Researcher: The target is the tRNA-binding domain of the phenylalanine--tRNA ligase beta subunit from Mycoplasmoides gallisepticum. Its sequence is FSMIDYLIIGKIFTIKKHPHAEKLNICSIQISDNKFINIISDSPNLFDQTKVLNKYVIVAMEGAELPNGITVINRDIRGMNSSGLLCSYADLNPQSSEYLSEYDSKNIIILDKANLGDTEVY

The starting design is an 83-residue minibinder: KKKKKLKLERLIFFLFFQKLIENDEEDDDYKGLDETYDEENDRVELTKNGSFGIWITFEQYEELFEKFLKRVRERKEKKKKKQ

Modelled complex:
Amino acid sequence: FSMIDYLIIGKIFTIKKHPHAEKLNICSIQISDNKFINIISDSPNLFDQTKVLNKYVIVAMEGAELPNGITVINRDIRGMNSSGLLCSYADLNPQSSEYLSEYDSKNIIILDKANLGDTEVY
Amino acid sequence: KKKKKLKLERLIFFLFFQKLIENDEEDDDYKGLDETYDEENDRVELTKNGSFGIWITFEQYEELFEKFLKRVRERKEKKKKKQ
Repeated sequence: FSMIDYLIIGKIFTIKKHPHAEKLNICSIQISDNKFINIISDSPNLFDQTKVLNKYVIVAMEGAELPNGITVINRDIRGMNSSGLLCSYADLNPQSSEYLSEYDSKNIIILDKANLGDTEVY
Repeated sequence: KKKKKLKLERLIFFLFFQKLIENDEEDDDYKGLDETYDEENDRVELTKNGSFGIWITFEQYEELFEKFLKRVRERKEKKKKKQ
């Protein structure tokens, strides 16, 4: 019942533009030593790949109930599979809109302190 | 496994607080503040600009965050009245 049970630290391995949607990116995310998932995201900072590739992120797996009321479901988005959610500031912090711009709130959280990084949390 | 969950909860909190500090242009008291988490004792080592390392409890760190938010809201209210 806690969303924490569904959150893991992952690493952005590749990012490709969605072939059918200009604002979507298809991300291959490493979630353990030998496991990768695809996540589709419209977060704006994913378009500057030099700043996000190989960086650690917070992944919400299927079943997570986020504080903004969203439940994460594996699904196809415009014909491409998405198996989780890359957490933005808005996804994890309902107060973000009060203090951050809409643009900044939608950015994927990039972990600068990788020494906490364990790609398997549960 | 409970320690890993707590560590992740704390990380999410730290990331949000740091993002708000970075976004705020006017609060020199919070600028340059950095934290190191002691998972074993649920404590935070605070530094400012790489110095002043002190250990506080996570509860005390949460109180610091609430004080920061209050200051941000007060500054926003003052700017609104000025315009």

Where does it sit?

Modeller: Its first helix lies across hydrophobic target residues, including I4, L7, L92, I109 and L111, and both its helices meet target Y99. All the structures and effects here are computed predictions, untested by experiment.

Researcher: Trial 1 mutates the binder with N23G and its helix 2 valine to isoleucine, so N23→G/V72→I. N23 hydrogen-bonds to the backbone of target Y99 and touches target L100, while V72 rests on that tyrosine. What happens?

Modeller: Predicted affinity falls sharply, and no reliable pose emerges. Glycine may cost contacts and loosen the helix, but the mutations aren't separated. The start remains the reference, our best design so far.

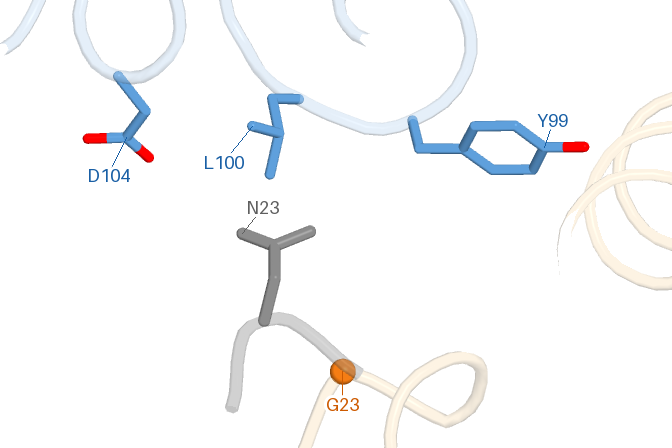
N23→G overlaid on the reference pose near target Y99, L100 and D104, with the old side chain gray, the new residue orange and the target blue. Only one of the repeated predictions is pictured each time, with dashes for its possible hydrogen bonds; the text goes by what most predictions agree on, which may be fewer bonds.

Researcher: Trial 2 is L8→I/K19→N/L69→R. L8 touches target I4 and L7, K19 target Y89 and L100, and L69 target Y99.

Modeller: There is a large fall in predicted affinity, and the binder can't be placed with confidence. Shortening K19 or putting a charge at 69 could each disrupt packing.

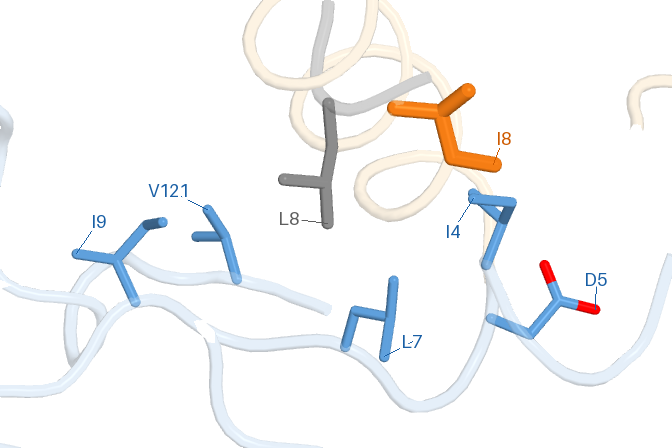
L8→I beside target I4, L7 and I9.

Researcher: What about trial 3, L8→M/E39→P? L8 lies against target I4 and L7, and E39, in a loop, has no stable contact.

Modeller: Predicted affinity rises, making this the reference. M8 keeps both contacts and reaches target I9, while binder K19 gains a salt bridge to target D104. Methionine's longer, flexible chain probably suits this patch, though proline may contribute.

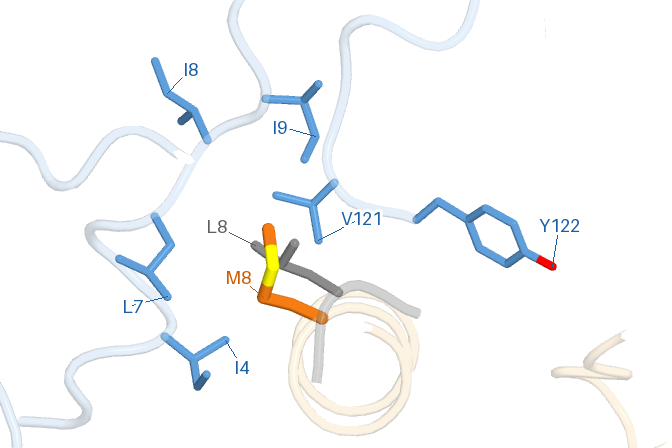
L8→M among target I4, L7 and I9.

Researcher: Trial 4 is K7→R/M8→F, in helix 1. K7 has no steady partner, and M8 touches target I4, L7 and I9.

Modeller: Predicted affinity falls. F8 keeps those contacts and adds target I58, R7 stays unengaged, and binder N23 switches its hydrogen bond from target Y99 to D104. A rigid ring may fit less comfortably despite touching more.

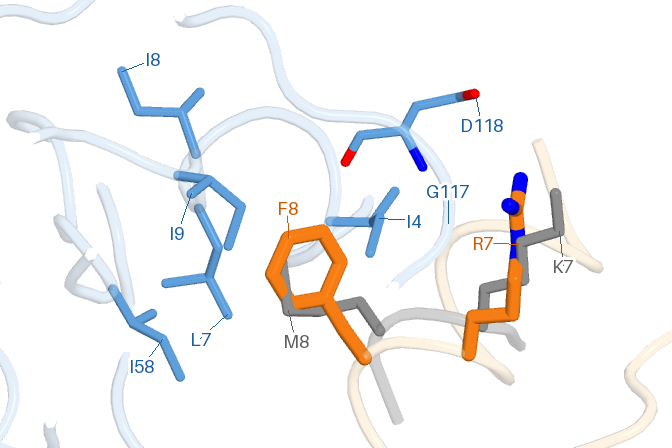
M8→F and K7→R with target I4, L7, I9 and I58.

Researcher: Trial 5 is K19→N/N23→Y/R73→Y. K19 touches target Y89 and L100 and pairs with target D104. N23 meets target Y99 and L100, and R73 packs against and hydrogen-bonds to that tyrosine.

Modeller: Predicted affinity falls steeply, leaving no dependable pose. Both variants containing K19→N fare badly, which casts suspicion on it without isolating it.

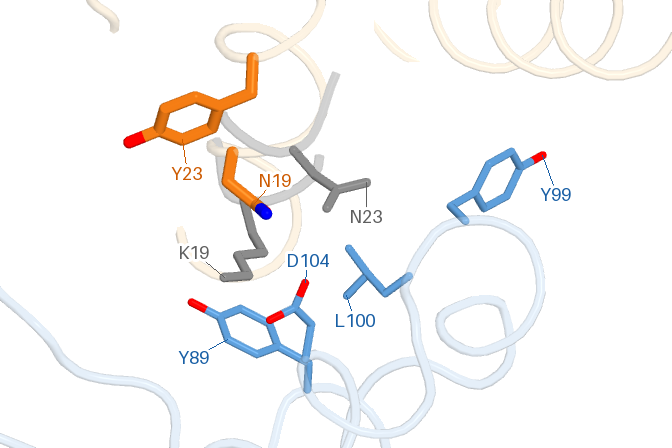
K19→N and N23→Y overlaid on the reference pose near target Y89, Y99, L100 and D104.

Researcher: And trial 6, K4→R/K5→Q? Early in helix 1, K4 grazes target E120 and K5 leans on target I4.

Modeller: Predicted affinity rises, and both mutations join the reference. R4 hydrogen-bonds to the backbone of target L7, while Q5 keeps target I4 and hydrogen-bonds to target D5. Binder L11 and F14 pick up target L111 and N115 respectively, and binder N23 trades its bond to target Y99 for D104. Polar anchoring at this end may seat the whole helix better.

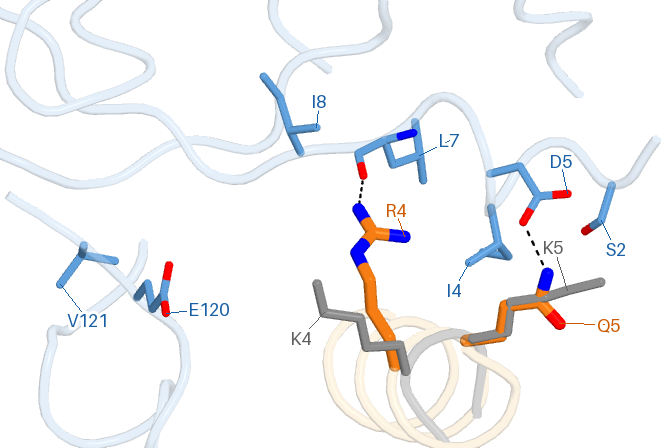
K4→R and K5→Q beside target I4, D5, L7 and E120.

Researcher: Trial 7 is M8→L/K76→R. M8 covers target I4, L7 and I9, and K76, in helix 2, hydrogen-bonds to the backbone of target E98.

Modeller: Predicted affinity falls a long way. L8 no longer reaches target I9, and the contacts just gained by binder R4, L11 and F14 disappear. R76 keeps its bond and adds target Y99, so I suspect the shorter leucine.

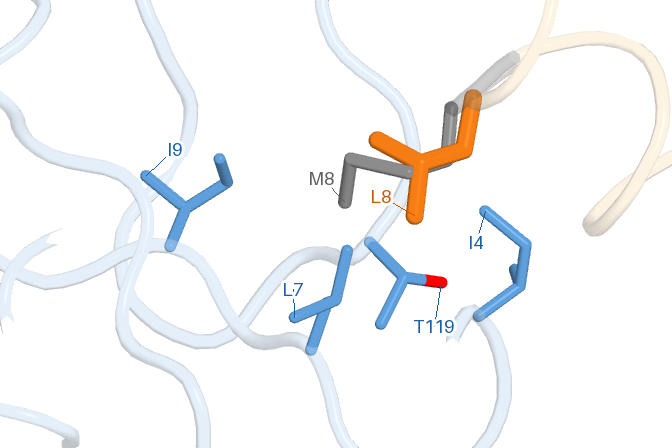
M8→L near target I4, L7 and I9.

Researcher: Trial 8 changes the middle of helix 1 with L15→F/K19→V. L15 sits on target I109 and L111, and K19 on target Y89, L100 and D104.

Modeller: The fall in predicted affinity is large, and the pose is uncertain. Valine is short and a poor helix former, so it may be no substitute for lysine, although F15 could share the blame.

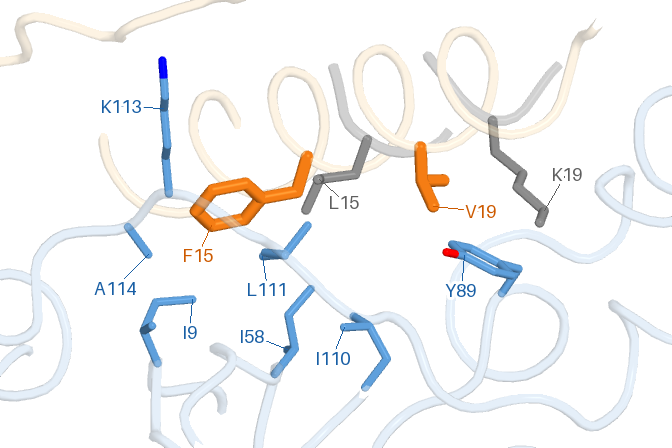
L15→F and K19→V with target I58, Y89 and L111.

Researcher: How does trial 9, L69→H/R73→E, fare? L69 packs against target Y99, and R73 hydrogen-bonds to it.

Modeller: Predicted affinity falls heavily. Both new residues hydrogen-bond to target Y99, and H69 still packs there, but helix 1 loses contacts with target I109, L111 and N115. Added polarity at 69 or the charge reversal at 73 may shift the binder.

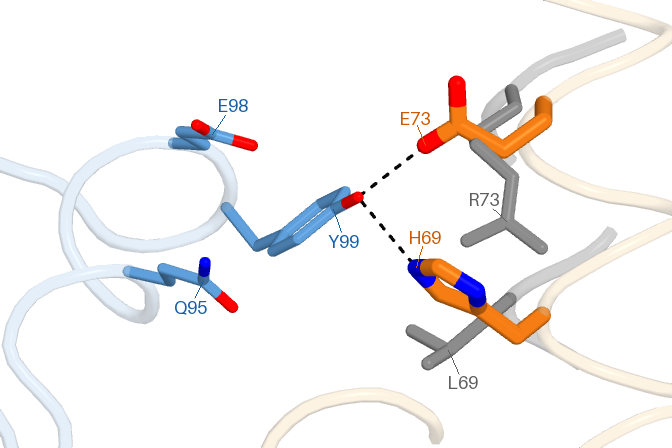
L69→H and R73→E around target Q95, E98 and Y99.

Researcher: Trial 10 is K2→T/N23→K/V72→I. K2 has no lasting contact, N23 touches target L100 and hydrogen-bonds to target D104, and V72 meets target Y99.

Modeller: Predicted affinity rises, and all three carry forward. K23 keeps target L100 and forms a salt bridge with target D104, which binder K19 stops touching. T2 remains free, and I72 stays on target Y99. The charge pair is the likeliest cause. The result also points to glycine as the problem in trial 1.

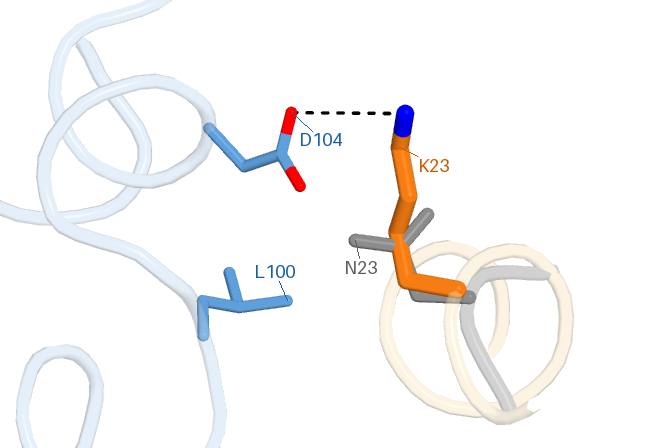
N23→K beside target L100 and D104.

Researcher: Trial 11, Y37→F/T47→K, changes the strands. Y37 only brushes target A114 and N115, and T47 has no steady partner.

Modeller: A rise in predicted affinity makes this the reference. F37 packs against target N115 and forms a backbone hydrogen bond with it, while K47 makes no stable contact. Removing the hydroxyl may let the strand settle closer, though that mutation isn't isolated.

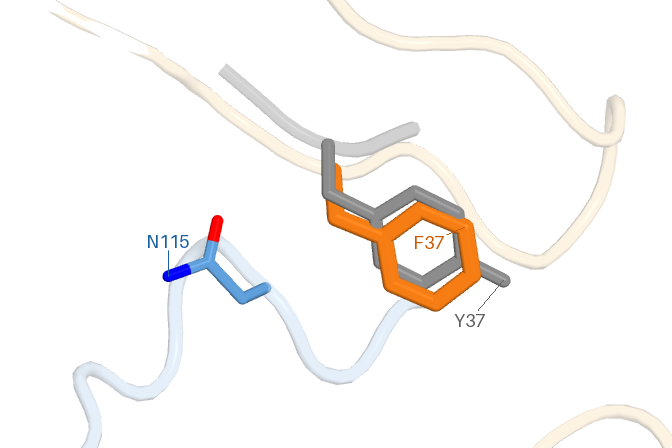
Y37→F next to target N115.

Researcher: Trial 12 is Q5→L/P39→K. Q5 touches target I4 and hydrogen-bonds to target D5. P39 by now rests on target N115, L116 and G117.

Modeller: Predicted affinity falls sharply. L5 touches the same residues without the hydrogen bond. K39 swaps proline's packing for a salt bridge to target D118, and binder F14 and F37 lose target N115. The new charge pair apparently can't repay those losses.

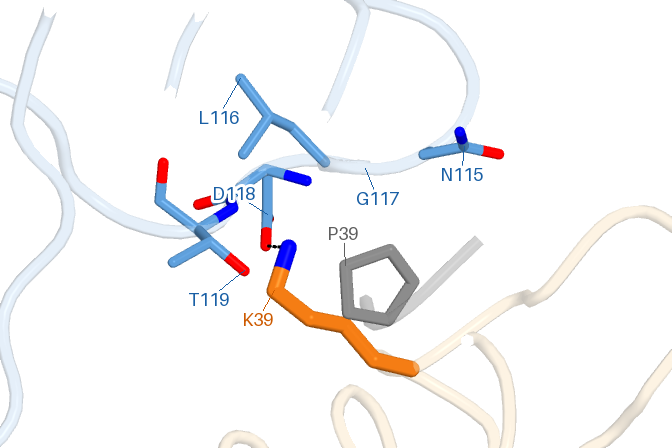
P39→K along target N115 to T119.

Researcher: What of trial 13, F14→I/K23→R? F14 touches target N115, while K23 touches target L100 and pairs with target D104.

Modeller: Here predicted affinity falls. R23 preserves lysine's contacts, but I14 hardly reaches target N115, and binder F37 and P39 lose it too, though binder L11 and L15 gain it. The ring at 14 may help position that target loop.

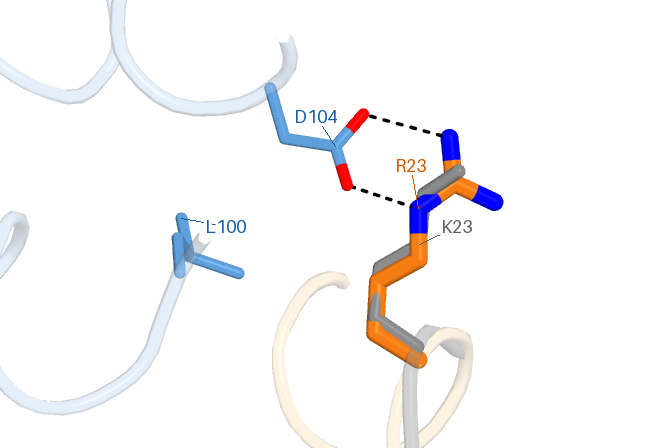
K23→R with target L100 and D104.

Researcher: Trial 14 is I56→V/K76→R. I56, in strand 3, has no regular target contact, and K76 bonds to the backbone of target E98.

Modeller: Predicted affinity is about level, so the reference stays. V56 is likewise unengaged, and R76 keeps the bond while adding target Y99. Arginine seems tolerated, strengthening the case against leucine in trial 7.

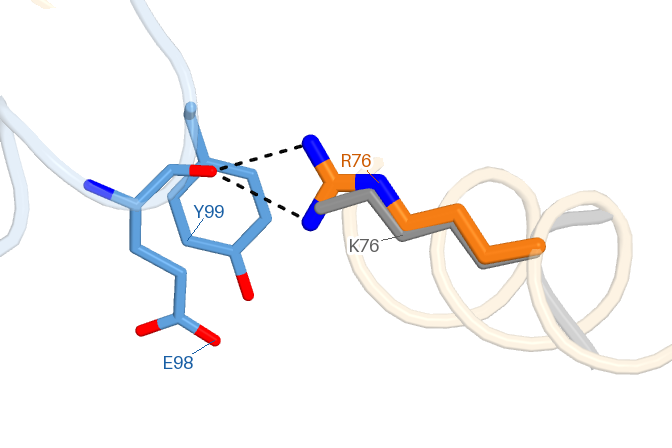
K76→R near target E98 and Y99.

Researcher: Trial 15 is L15→F/E40→D. L15 touches target I109 and L111. Loop residue E40 lies against target G117 and D118, bonding to the latter's backbone despite their like charges.

Modeller: Predicted affinity is essentially unchanged, and neither mutation is kept. F15 retains leucine's contacts and adds target N115, while D40 behaves like glutamate, like charge included. The ring appears to fit, implicating K19→V in trial 8.

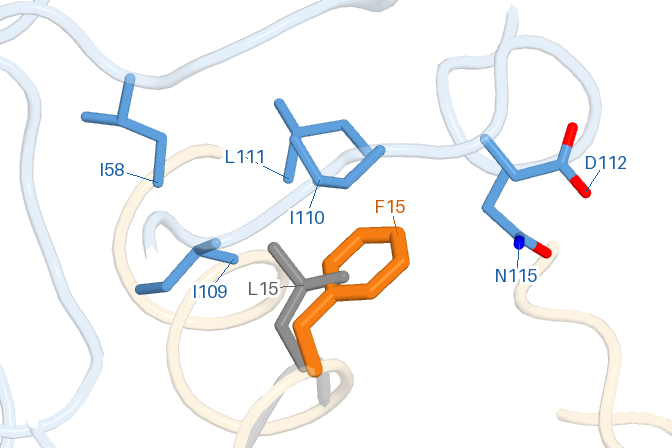
L15→F among target I109, L111 and N115.

Researcher: And trial 16, R4→M/F37→I/E40→P? R4 now bonds to the backbones of target I4 and L7, F37 holds target N115, and E40 meets target G117 and D118.

Modeller: Predicted affinity falls greatly, with no trustworthy pose to explain why. Methionine can't reproduce arginine's side-chain hydrogen bonds, and the other mutations may distort the strand and loop.

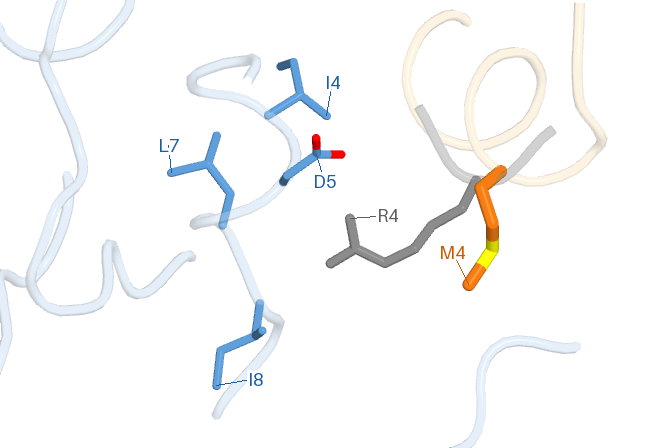
R4→M overlaid on the reference pose near target I4, D5, L7 and I8.

Researcher: Trial 17 is Q5→K/M8→L/D34→E. Q5 engages target I4 and D5, M8 touches target I4, L7 and I9, and D34, in strand 1, currently has no steady partner.

Modeller: Predicted affinity falls. K5 keeps target I4 and forms a salt bridge with target D5, and E34 stays free. However, L8 loses target I9, and binder R4 its bond to target I4. Leucine's shorter reach is again a plausible cause.

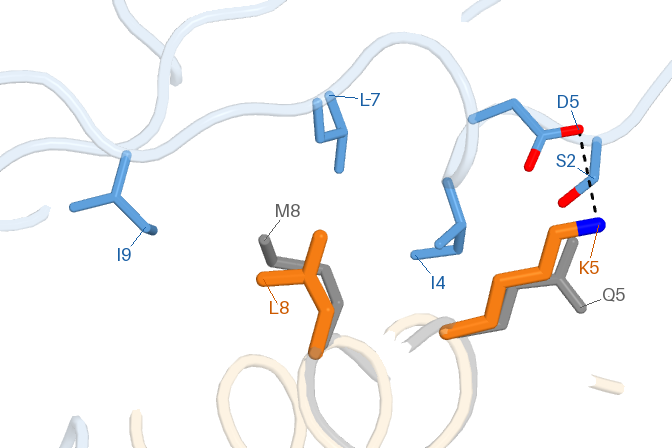
M8→L and Q5→K beside target I4, D5, L7 and I9.

Researcher: Which design is best overall?

Modeller: The one from trial 11, with a confident interface and predicted affinity far above the start. It carries K2→T/K4→R/K5→Q/L8→M/N23→K/Y37→F/E39→P/T47→K/V72→I, giving KTKRQLKMERLIFFLFFQKLIEKDEEDDDYKGLDETFDPENDRVELKKNGSFGIWITFEQYEELFEKFLKRIRERKEKKKKKQ

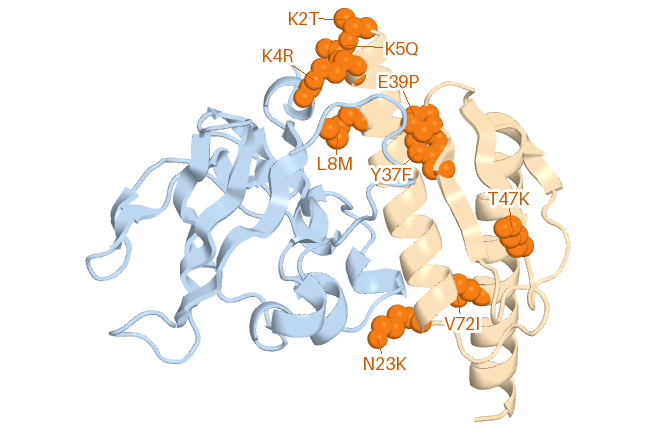
The final complex, with the target pale blue, the binder pale orange and side chains that differ from the start as orange spheres.

Researcher: So what does this target want from a binder?

Modeller: Individual roles are inferred, since the mutations come in groups. Along helix 1, the predictions favor arginine at 4 and glutamine at 5 for hydrogen bonds, flexible methionine at 8 to reach target I9, and leucine or phenylalanine at 15. They also favor lysine at 19 for packing, and a positive charge at 23 facing target D104.

On either side, binder L20, L69 and I72 give target Y99 a hydrophobic surface, while phenylalanines at 14 and 37 and proline at 39 hold the loop around target N115.

The predictions argue against leucine or phenylalanine at 8, short side chains at 19, glycine at 23 and polar residues at 69. They also discourage gaining a salt bridge at the expense of existing packing and hydrogen bonds.